The starting design is a nanobody against a DNA primase/polymerase bifunctional N-terminal domain-containing protein.

Target sequence: MNTESDEVNLDEPPPAPEVSAAAEIPDWVPSTGIQLRKAGVQFDAVRVDGDEGRAAADRLARMTGGAPGPVVEEANGNRAVYFLVPVGATSHRVWPPGVTRLASGPGRIAFIPVPALNGRTWPLTWRYRPTGRDHFVHALLLKAALHPEE

Starting nanobody: EVQLLESGGGEVQPGGSLRLSCAASGFTVSSYLMSWYRQAPGKQREWVSTINYIGSTAYAESVKGRFTISRDNAKNTLYLQMSSLRAEDTAVYYCAKDNGGNGEIDEDDDDYWGQGTLVTVKP

The two are predicted to dock like this:
């Protein structure tokens, strides 16, 4: 695999299975590769690394009947898990230690990496795909999923 | 010990091209999120473009299709290739480093910013 179109990865047989004709791929999802999106425009994010982030994503999926909203995971490095939430949804809440809020504000500009649905996106993949332009992870449910004890 | 030194600015005619460089020392450019910003006289500083450690990029709408951010790992240098330049692109251009690897730029921490290079597009 090998890539040749300036991406980090392999070449791209883009055999995306037919998306149903009514599937509305959000305009913020890139058609190929990985694009950075500035927080505070279409969404913000919560990042939780490693096995803890993955476990929280799967608990959130169970809490929501299999539809937790868009969740991106990184296979190497920090093994980050990004939960895409509505703009402003992380404000005015107490988050557990080890959680990173990705929101832009005075003196801070944050960027969230978003992979395409198909093709070469390593090291990022969708653990849970977006299902609509405005369907994001519910911040209160995410907070609950991050506190799994008792 | 983080240092960022921009260069490559100058005067150019409308429609012209210019490549800015940001030579980095004290860290490895390819391991961090790096950005270009610009500030026109009398205006607030504005974000231009960003590249992260994976090589993924983002651009302000006003420069999409005209500017390209890139890096050269062997020279530890960030670049901004500018083309189709317009009068409104006249500004001092700054490079900035991600503070701590969290995926964000801290606009208030001058230790992670260069001193800037001036680009003037003649009217």
């Amino acid at each position: 695999m090998n890539t040749e179109s300036d991406e980090v990865n392999l070449d791209e047989p883009p055999p995306a299975p037919e998306v149903s004709a009514a599937a509305e791929i959000p305009d913020w999802v890139p058609s190929t590769g990985i694009q950075l999106r500035k927080a505070g425009v279409q969404f913000d994010a919560v990042r939780v690394d490693g096995d803890e982030g993955r476990a929280a994503a799967d608990r959130l999926a169970r809490m929501t009947g299999g539809a937790p909203g868009p969740v991106v995971e990184e296979a190497n490095g920090n093994r980050a898990v990004y939960f895409l939430v509505p703009v402003g949804a992380t404000s005015h809440r107490v988050w557990p230690p080890g959680v990173t809020r990705l929101a832009s504000g005075p003196g801070r500009i944050a960027f969230i990496p978003v992979p395409a649905l198909n093709g070469r996106t390593w090291p990022l993949t969708w653990r849970y795909r977006p299902t609509g332009r405005d369907h994001f992870v519910h911040a209160l449910l995410l907070k609950a999923a991050l506190h799994p004890e008792e | 010990e983080v240092q960022l030194l921009e260069s490559g600015g100058g005067e150019v005619q409308p429609g012209g091209s210019l490549r800015l460089s940001c030579a980095a020392s004290g860290f490895t450019v390819s391991s961090y999120l790096m950005s270009w910003y610009r500030q026109a006289p009398g205006k607030q500083r504005e974000w231009v473009s960003t590249i992260n450690y994976i090589g993924s990029t983002a651009y302000a709408e006003s420069v999409k299709g005209r500017f390209t951010i890139s890096r050269d790992n062997a020279k530890n240098t960030l670049y901004l290739q500018m083309s189709s330049l317009r009068a409104e692109d006249t500004a001092v251009y700054y490079c900035a480093k991600d503070n701590g690897g969290n995926g964000e730029i801290d606009e208030d921490d001058d230790d992670y910013w260069g001193q800037g290079t001036l680009v003037t597009v003649k009217p």

Numbering is sequential along each chain and follows no antibody scheme. The nanobody's CDR2 lies against the target strand carrying Ile34 and Leu36. CDR3 forms backbone hydrogen bonds with target Gly107, Ile109 and Phe111, and salt bridges with target Arg108. All structures and binding effects here are computed predictions; none were measured.

## Mutant 1: positions 56 and 105

Changing serine 56 to tyrosine and isoleucine 105 to valine is predicted to destabilize the complex severely. Originally, binder Ser56 sits against target Ile34 and Leu36, while binder Ile105 pairs backbones with target Ile109. The mutant cannot be placed reliably. A bulky ring may crowd CDR2, but either mutation could be responsible, and the starting design remains the baseline.

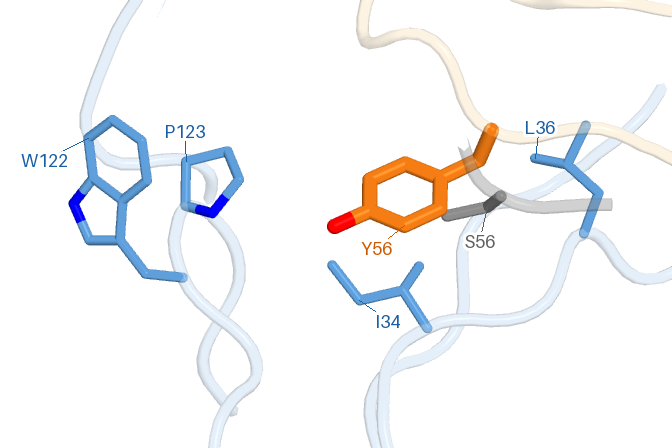
Serine 56 to tyrosine, with the old side chain gray, the new one orange, and target Ile34, Leu36, Trp122 and Pro123 blue. Here and below, any dashes link polar atoms that lie close in one sampled model; the discussion ignores those that don't recur across predictions.

## Mutant 2: positions 53 and 104

Tyrosine 53 to methionine with glutamate 104 to phenylalanine ranks about level with the baseline and is not kept. Binder Met53 gives up the hydrogen bond to target Glu74. Binder Phe104 rests against target Arg108 and Ala110, but the salt bridges from positions 104 and 106 disappear. The new packing may offset these polar losses.

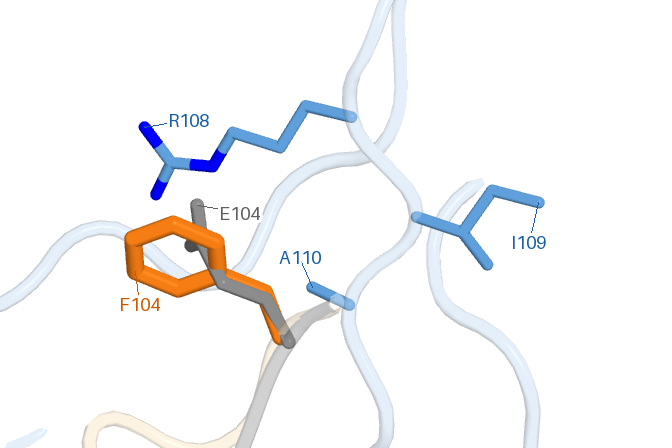
Glutamate 104 to phenylalanine, beside target Arg108, Ile109 and Ala110.

## Mutant 3: positions 103 and 105

Glycine 103 to leucine plus isoleucine 105 to valine ranks far lower. The original residues hydrogen-bond to the backbones of target Phe111 and Ile109, respectively, and the mutant has no dependable binding geometry. Such a close approach may need glycine's small size, although the valine confounds that reading.

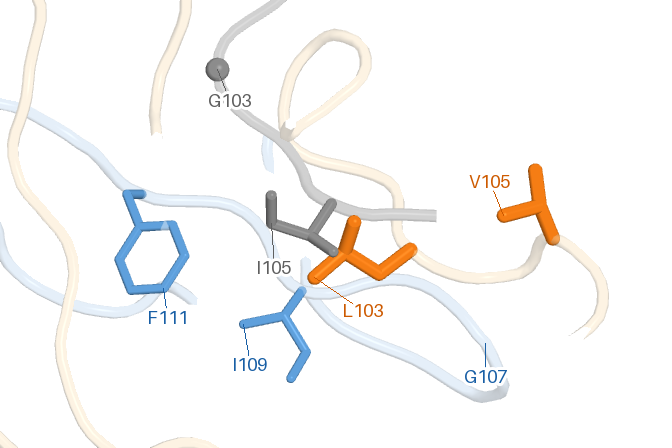
Glycine 103 to leucine and isoleucine 105 to valine, overlaid on the earlier pose with target Gly107, Ile109 and Phe111.

## Mutant 4: positions 52 and 104

Mutating asparagine 52 to isoleucine and glutamate 104 to isoleucine is expected to hurt. In the baseline, binder Asn52 touches target Leu36 and binder Glu104 pairs with target Arg108. Isoleucine cannot supply that charge, a plausible cost, but the new pose is too uncertain to interpret.

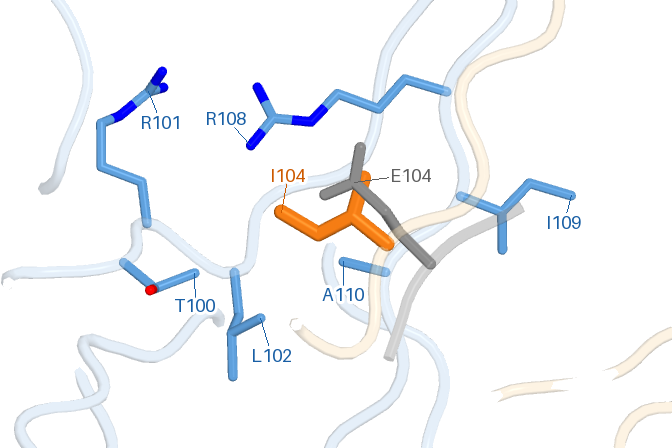
Glutamate 104 to isoleucine, near target Leu102, Arg108 and Ala110.

## Mutant 5: position 56

Serine 56 to alanine is predicted to stabilize the complex greatly and becomes the baseline. This CDR2 residue loses its hydrogen bond to the backbone of target Ile34 but stays against target Ile34 and Leu36. Burying a hydroxyl means stripping away its water, and that bond probably did not repay the cost. A methyl group appears to suit these nonpolar neighbors better.

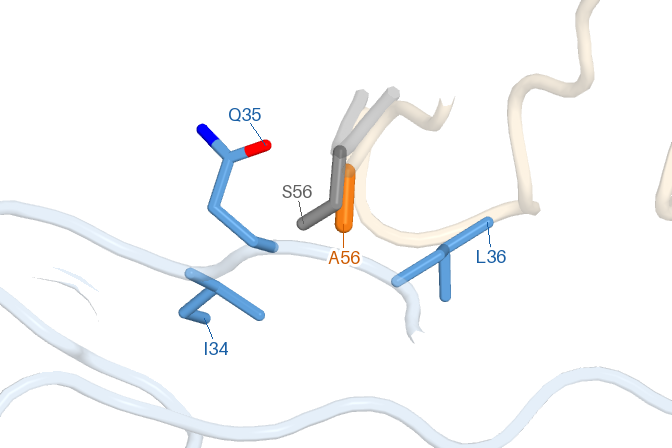
Serine 56 to alanine, against target Ile34, Gln35 and Leu36.

## Mutant 6: positions 52 and 56

Asparagine 52 to isoleucine with alanine 56 to threonine ranks far below the new baseline. Both original residues touch target Leu36, and no trustworthy pose emerges once they are replaced. Side chains that branch close to the backbone may fit poorly against this strand, and threonine also brings back a hydroxyl.

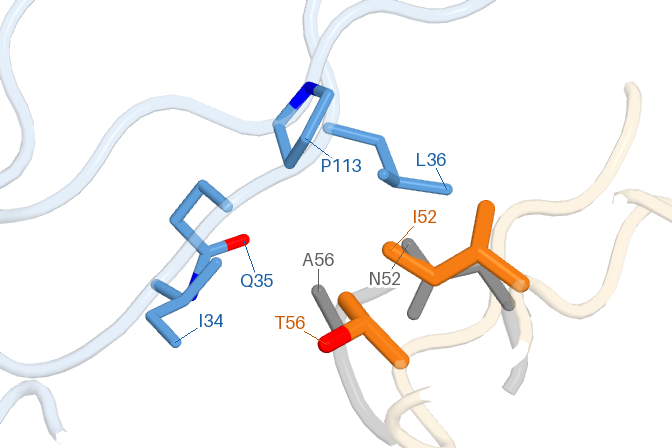
Asparagine 52 to isoleucine and alanine 56 to threonine, with target Ile34, Gln35, Leu36 and Pro113.

## Mutant 7: positions 53 and 56

Tyrosine 53 to lysine and alanine 56 to methionine together are expected to hurt badly. Lysine could in principle replace tyrosine's hydrogen bond to target Glu74 with a salt bridge, but the mutant's placement is unresolved. Methionine may be too long for the space alanine fills beside target Ile34 and Leu36.

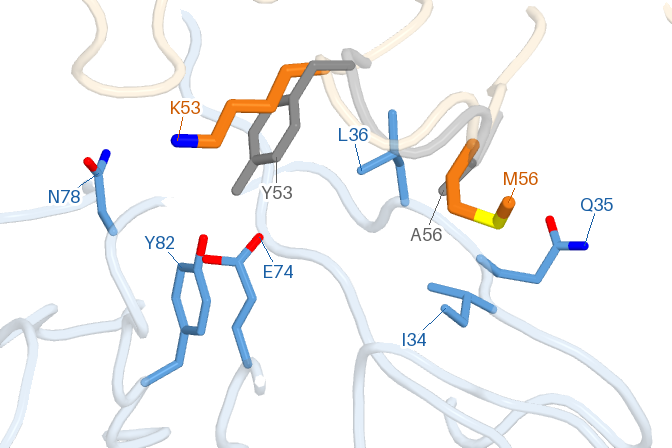
Tyrosine 53 to lysine and alanine 56 to methionine, near target Ile34, Leu36, Glu74 and Asn78.

## Mutant 8: positions 29 and 33

Valine 29 to phenylalanine plus leucine 33 to tyrosine ranks higher, and both CDR1 mutations join the baseline. Binder Tyr33 keeps leucine's contact with target Phe111 and also reaches target Leu36, while binder Glu104 loses touch with target Ala110. Position 29 has no persistent target contact before or after. The ring's wider reach may help, but neither mutation can be credited alone.

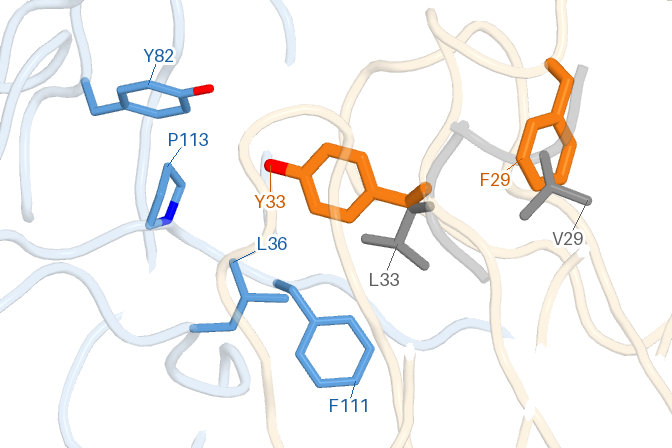
Valine 29 to phenylalanine and leucine 33 to tyrosine, with target Leu36, Tyr82, Phe111 and Pro113.

## Mutant 9: position 104

Glutamate 104 to tryptophan is predicted to be strongly destabilizing. The indole spreads across target Arg101, Leu102, Ala103, Arg108 and Ala110, but the salt bridge to that same Arg108 is gone. Covering more of this positively charged surface apparently does not make up for the lost acid.

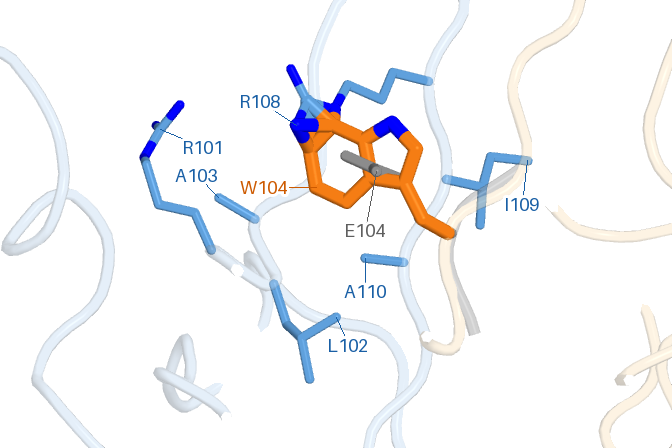
Glutamate 104 to tryptophan, among target Arg101, Leu102, Ala103, Arg108 and Ala110.

## Mutant 10: positions 33 and 107

Changing tyrosine 33 to leucine and glutamate 107 to leucine leaves the ranking essentially unchanged, so the baseline stands. Binder Leu33 retains target Phe111 but no longer reaches target Leu36, and some surrounding packing rearranges. Binder Leu107 preserves glutamate's backbone bond to target Gly107 and its contact with target Ile109, neither of which requires a charge.

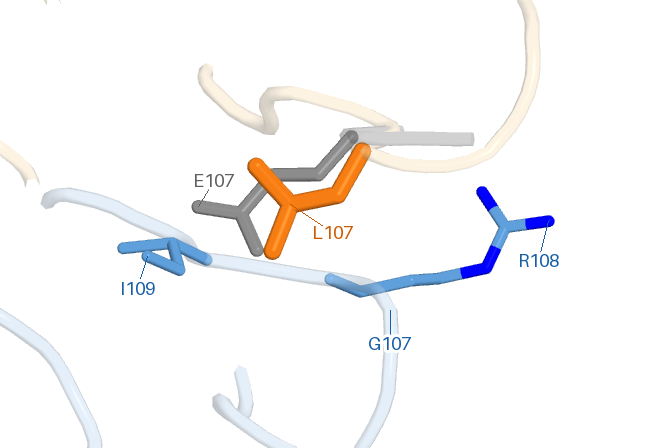
Glutamate 107 to leucine, alongside target Gly107, Arg108 and Ile109.

## Mutant 11: position 33

Tyrosine 33 to methionine ranks much lower. Methionine still meets target Phe111, but both it and binder Thr50 lose target Leu36. Leucine at 33 also misses that residue with no comparable drop, so shorter reach is an insufficient explanation. Methionine's flexibility or the loosened packing at binder Thr50 may matter more.

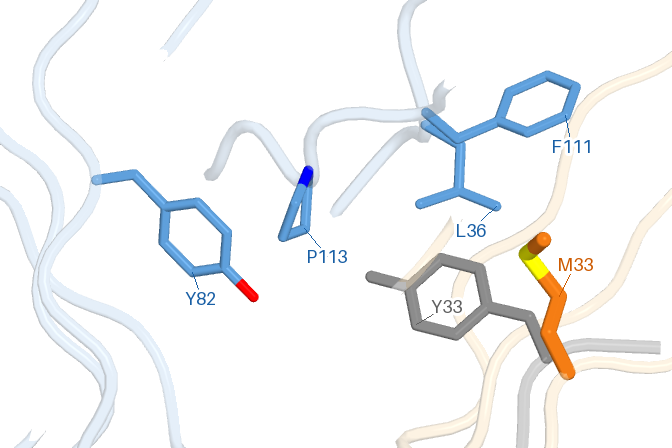
Tyrosine 33 to methionine, facing target Leu36, Tyr82, Phe111 and Pro113.

## Mutant 12: position 104

Glutamate 104 to phenylalanine, this time alone, is expected to hurt. The ring lies on target Arg108 and Ala110 in place of the salt bridge, again suggesting that the charge is useful. The neutral result of mutant 2 involved a second mutation and an earlier baseline, either of which could have masked the cost.

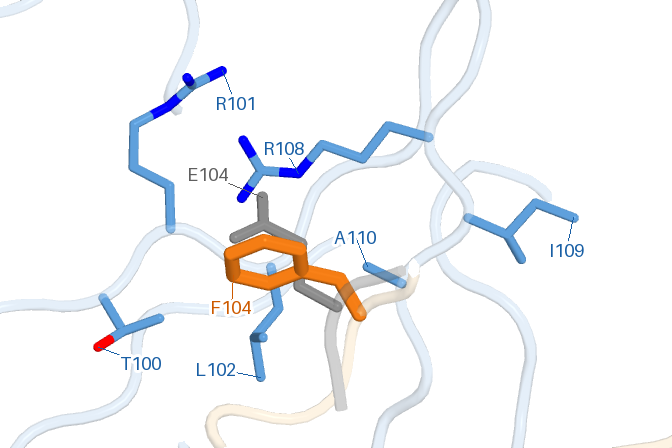
Glutamate 104 to phenylalanine, near target Leu102, Arg108 and Ala110.

## Mutant 13: positions 52 and 57

Asparagine 52 to tyrosine with threonine 57 to tryptophan is predicted to destabilize the complex sharply. Binder Tyr52 reaches beyond target Leu36 to a wider nonpolar patch and hydrogen-bonds to target Glu74. However, the nanobody shifts, losing the backbone bonds from its position 57 to target Leu36 and from its Gly103 to target Phe111. The added bulk seems to pull both loops out of alignment.

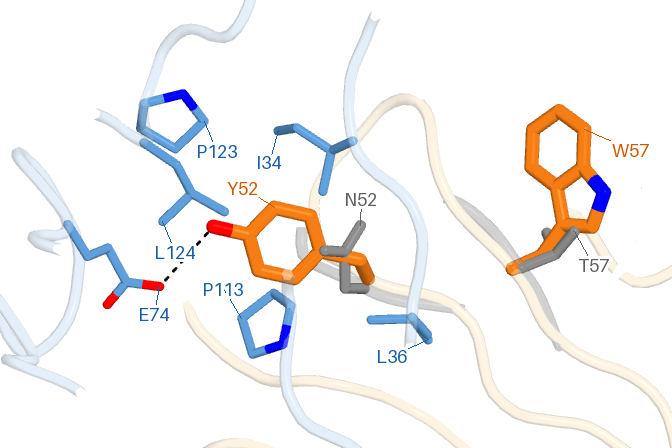
Asparagine 52 to tyrosine and threonine 57 to tryptophan, with the old binder overlaid on the new pose near target Ile34, Leu36, Glu74 and Pro113.

## Mutant 14: positions 33 and 110

Tyrosine 33 to leucine plus aspartate 110 to phenylalanine is expected to help, and both carry forward. Binder Leu33 keeps target Phe111 and gives up target Leu36. Binder Glu104 regains target Ala110, while framework Trp47 loses target Ile109. Binder position 110, in CDR3, makes no lasting target contact in either form, so the contacts do not explain the gain.

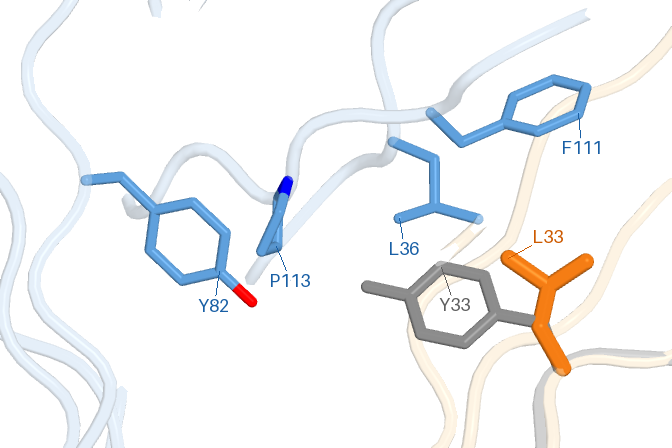
Tyrosine 33 to leucine, with target Leu36, Tyr82, Phe111 and Pro113.

## Mutant 15: positions 105 and 106

Isoleucine 105 to valine with aspartate 106 to glycine ranks far lower. Binder Val105 keeps the backbone bond to target Ile109, but binder Gly106 loses the salt bridge and only grazes target Gly107 and Arg108. Lost charge and a floppier loop are plausible causes. Valine is also suspect, since every mutant containing it drops steeply, though it is never tested alone.

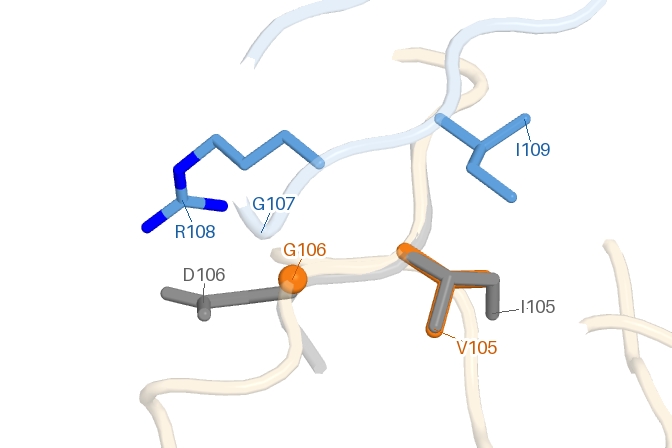
Isoleucine 105 to valine and aspartate 106 to glycine, beside target Gly107, Arg108 and Ile109.

## The resulting design

Mutant 14 is the best overall and ranks far above the start. Its net mutations are valine 29 to phenylalanine, serine 56 to alanine and aspartate 110 to phenylalanine, and its interface is predicted with confidence.

Final sequence: EVQLLESGGGEVQPGGSLRLSCAASGFTFSSYLMSWYRQAPGKQREWVSTINYIGATAYAESVKGRFTISRDNAKNTLYLQMSSLRAEDTAVYYCAKDNGGNGEIDEDDFDYWGQGTLVTVKP

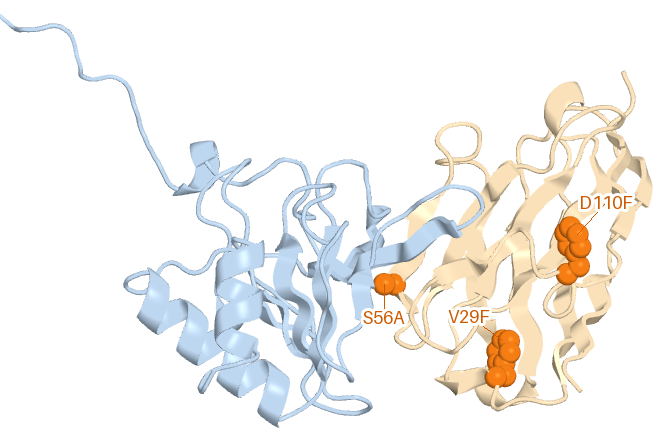
The final complex, with the target pale blue, the binder pale orange and side chains that differ from the start as orange spheres.

The predictions favor a binder that preserves backbone pairing from its positions 57, 103, 105 and 107 to target Leu36, Phe111, Ile109 and Gly107, respectively. The clearest side-chain preferences are a small nonpolar alanine at 56, against target Ile34 and Leu36, and glutamate at 104, facing target Arg108. Leucine or tyrosine at 33 suits target Phe111. Paired mutations give weaker support for keeping binder Asn52, Thr57, Gly103, Ile105 and Asp106.

The predictions disfavor methionine at 33, hydrophobic replacements at 104 and, less certainly, extra bulk at 52, 56, 57 or 103, where the loops lie close against the target.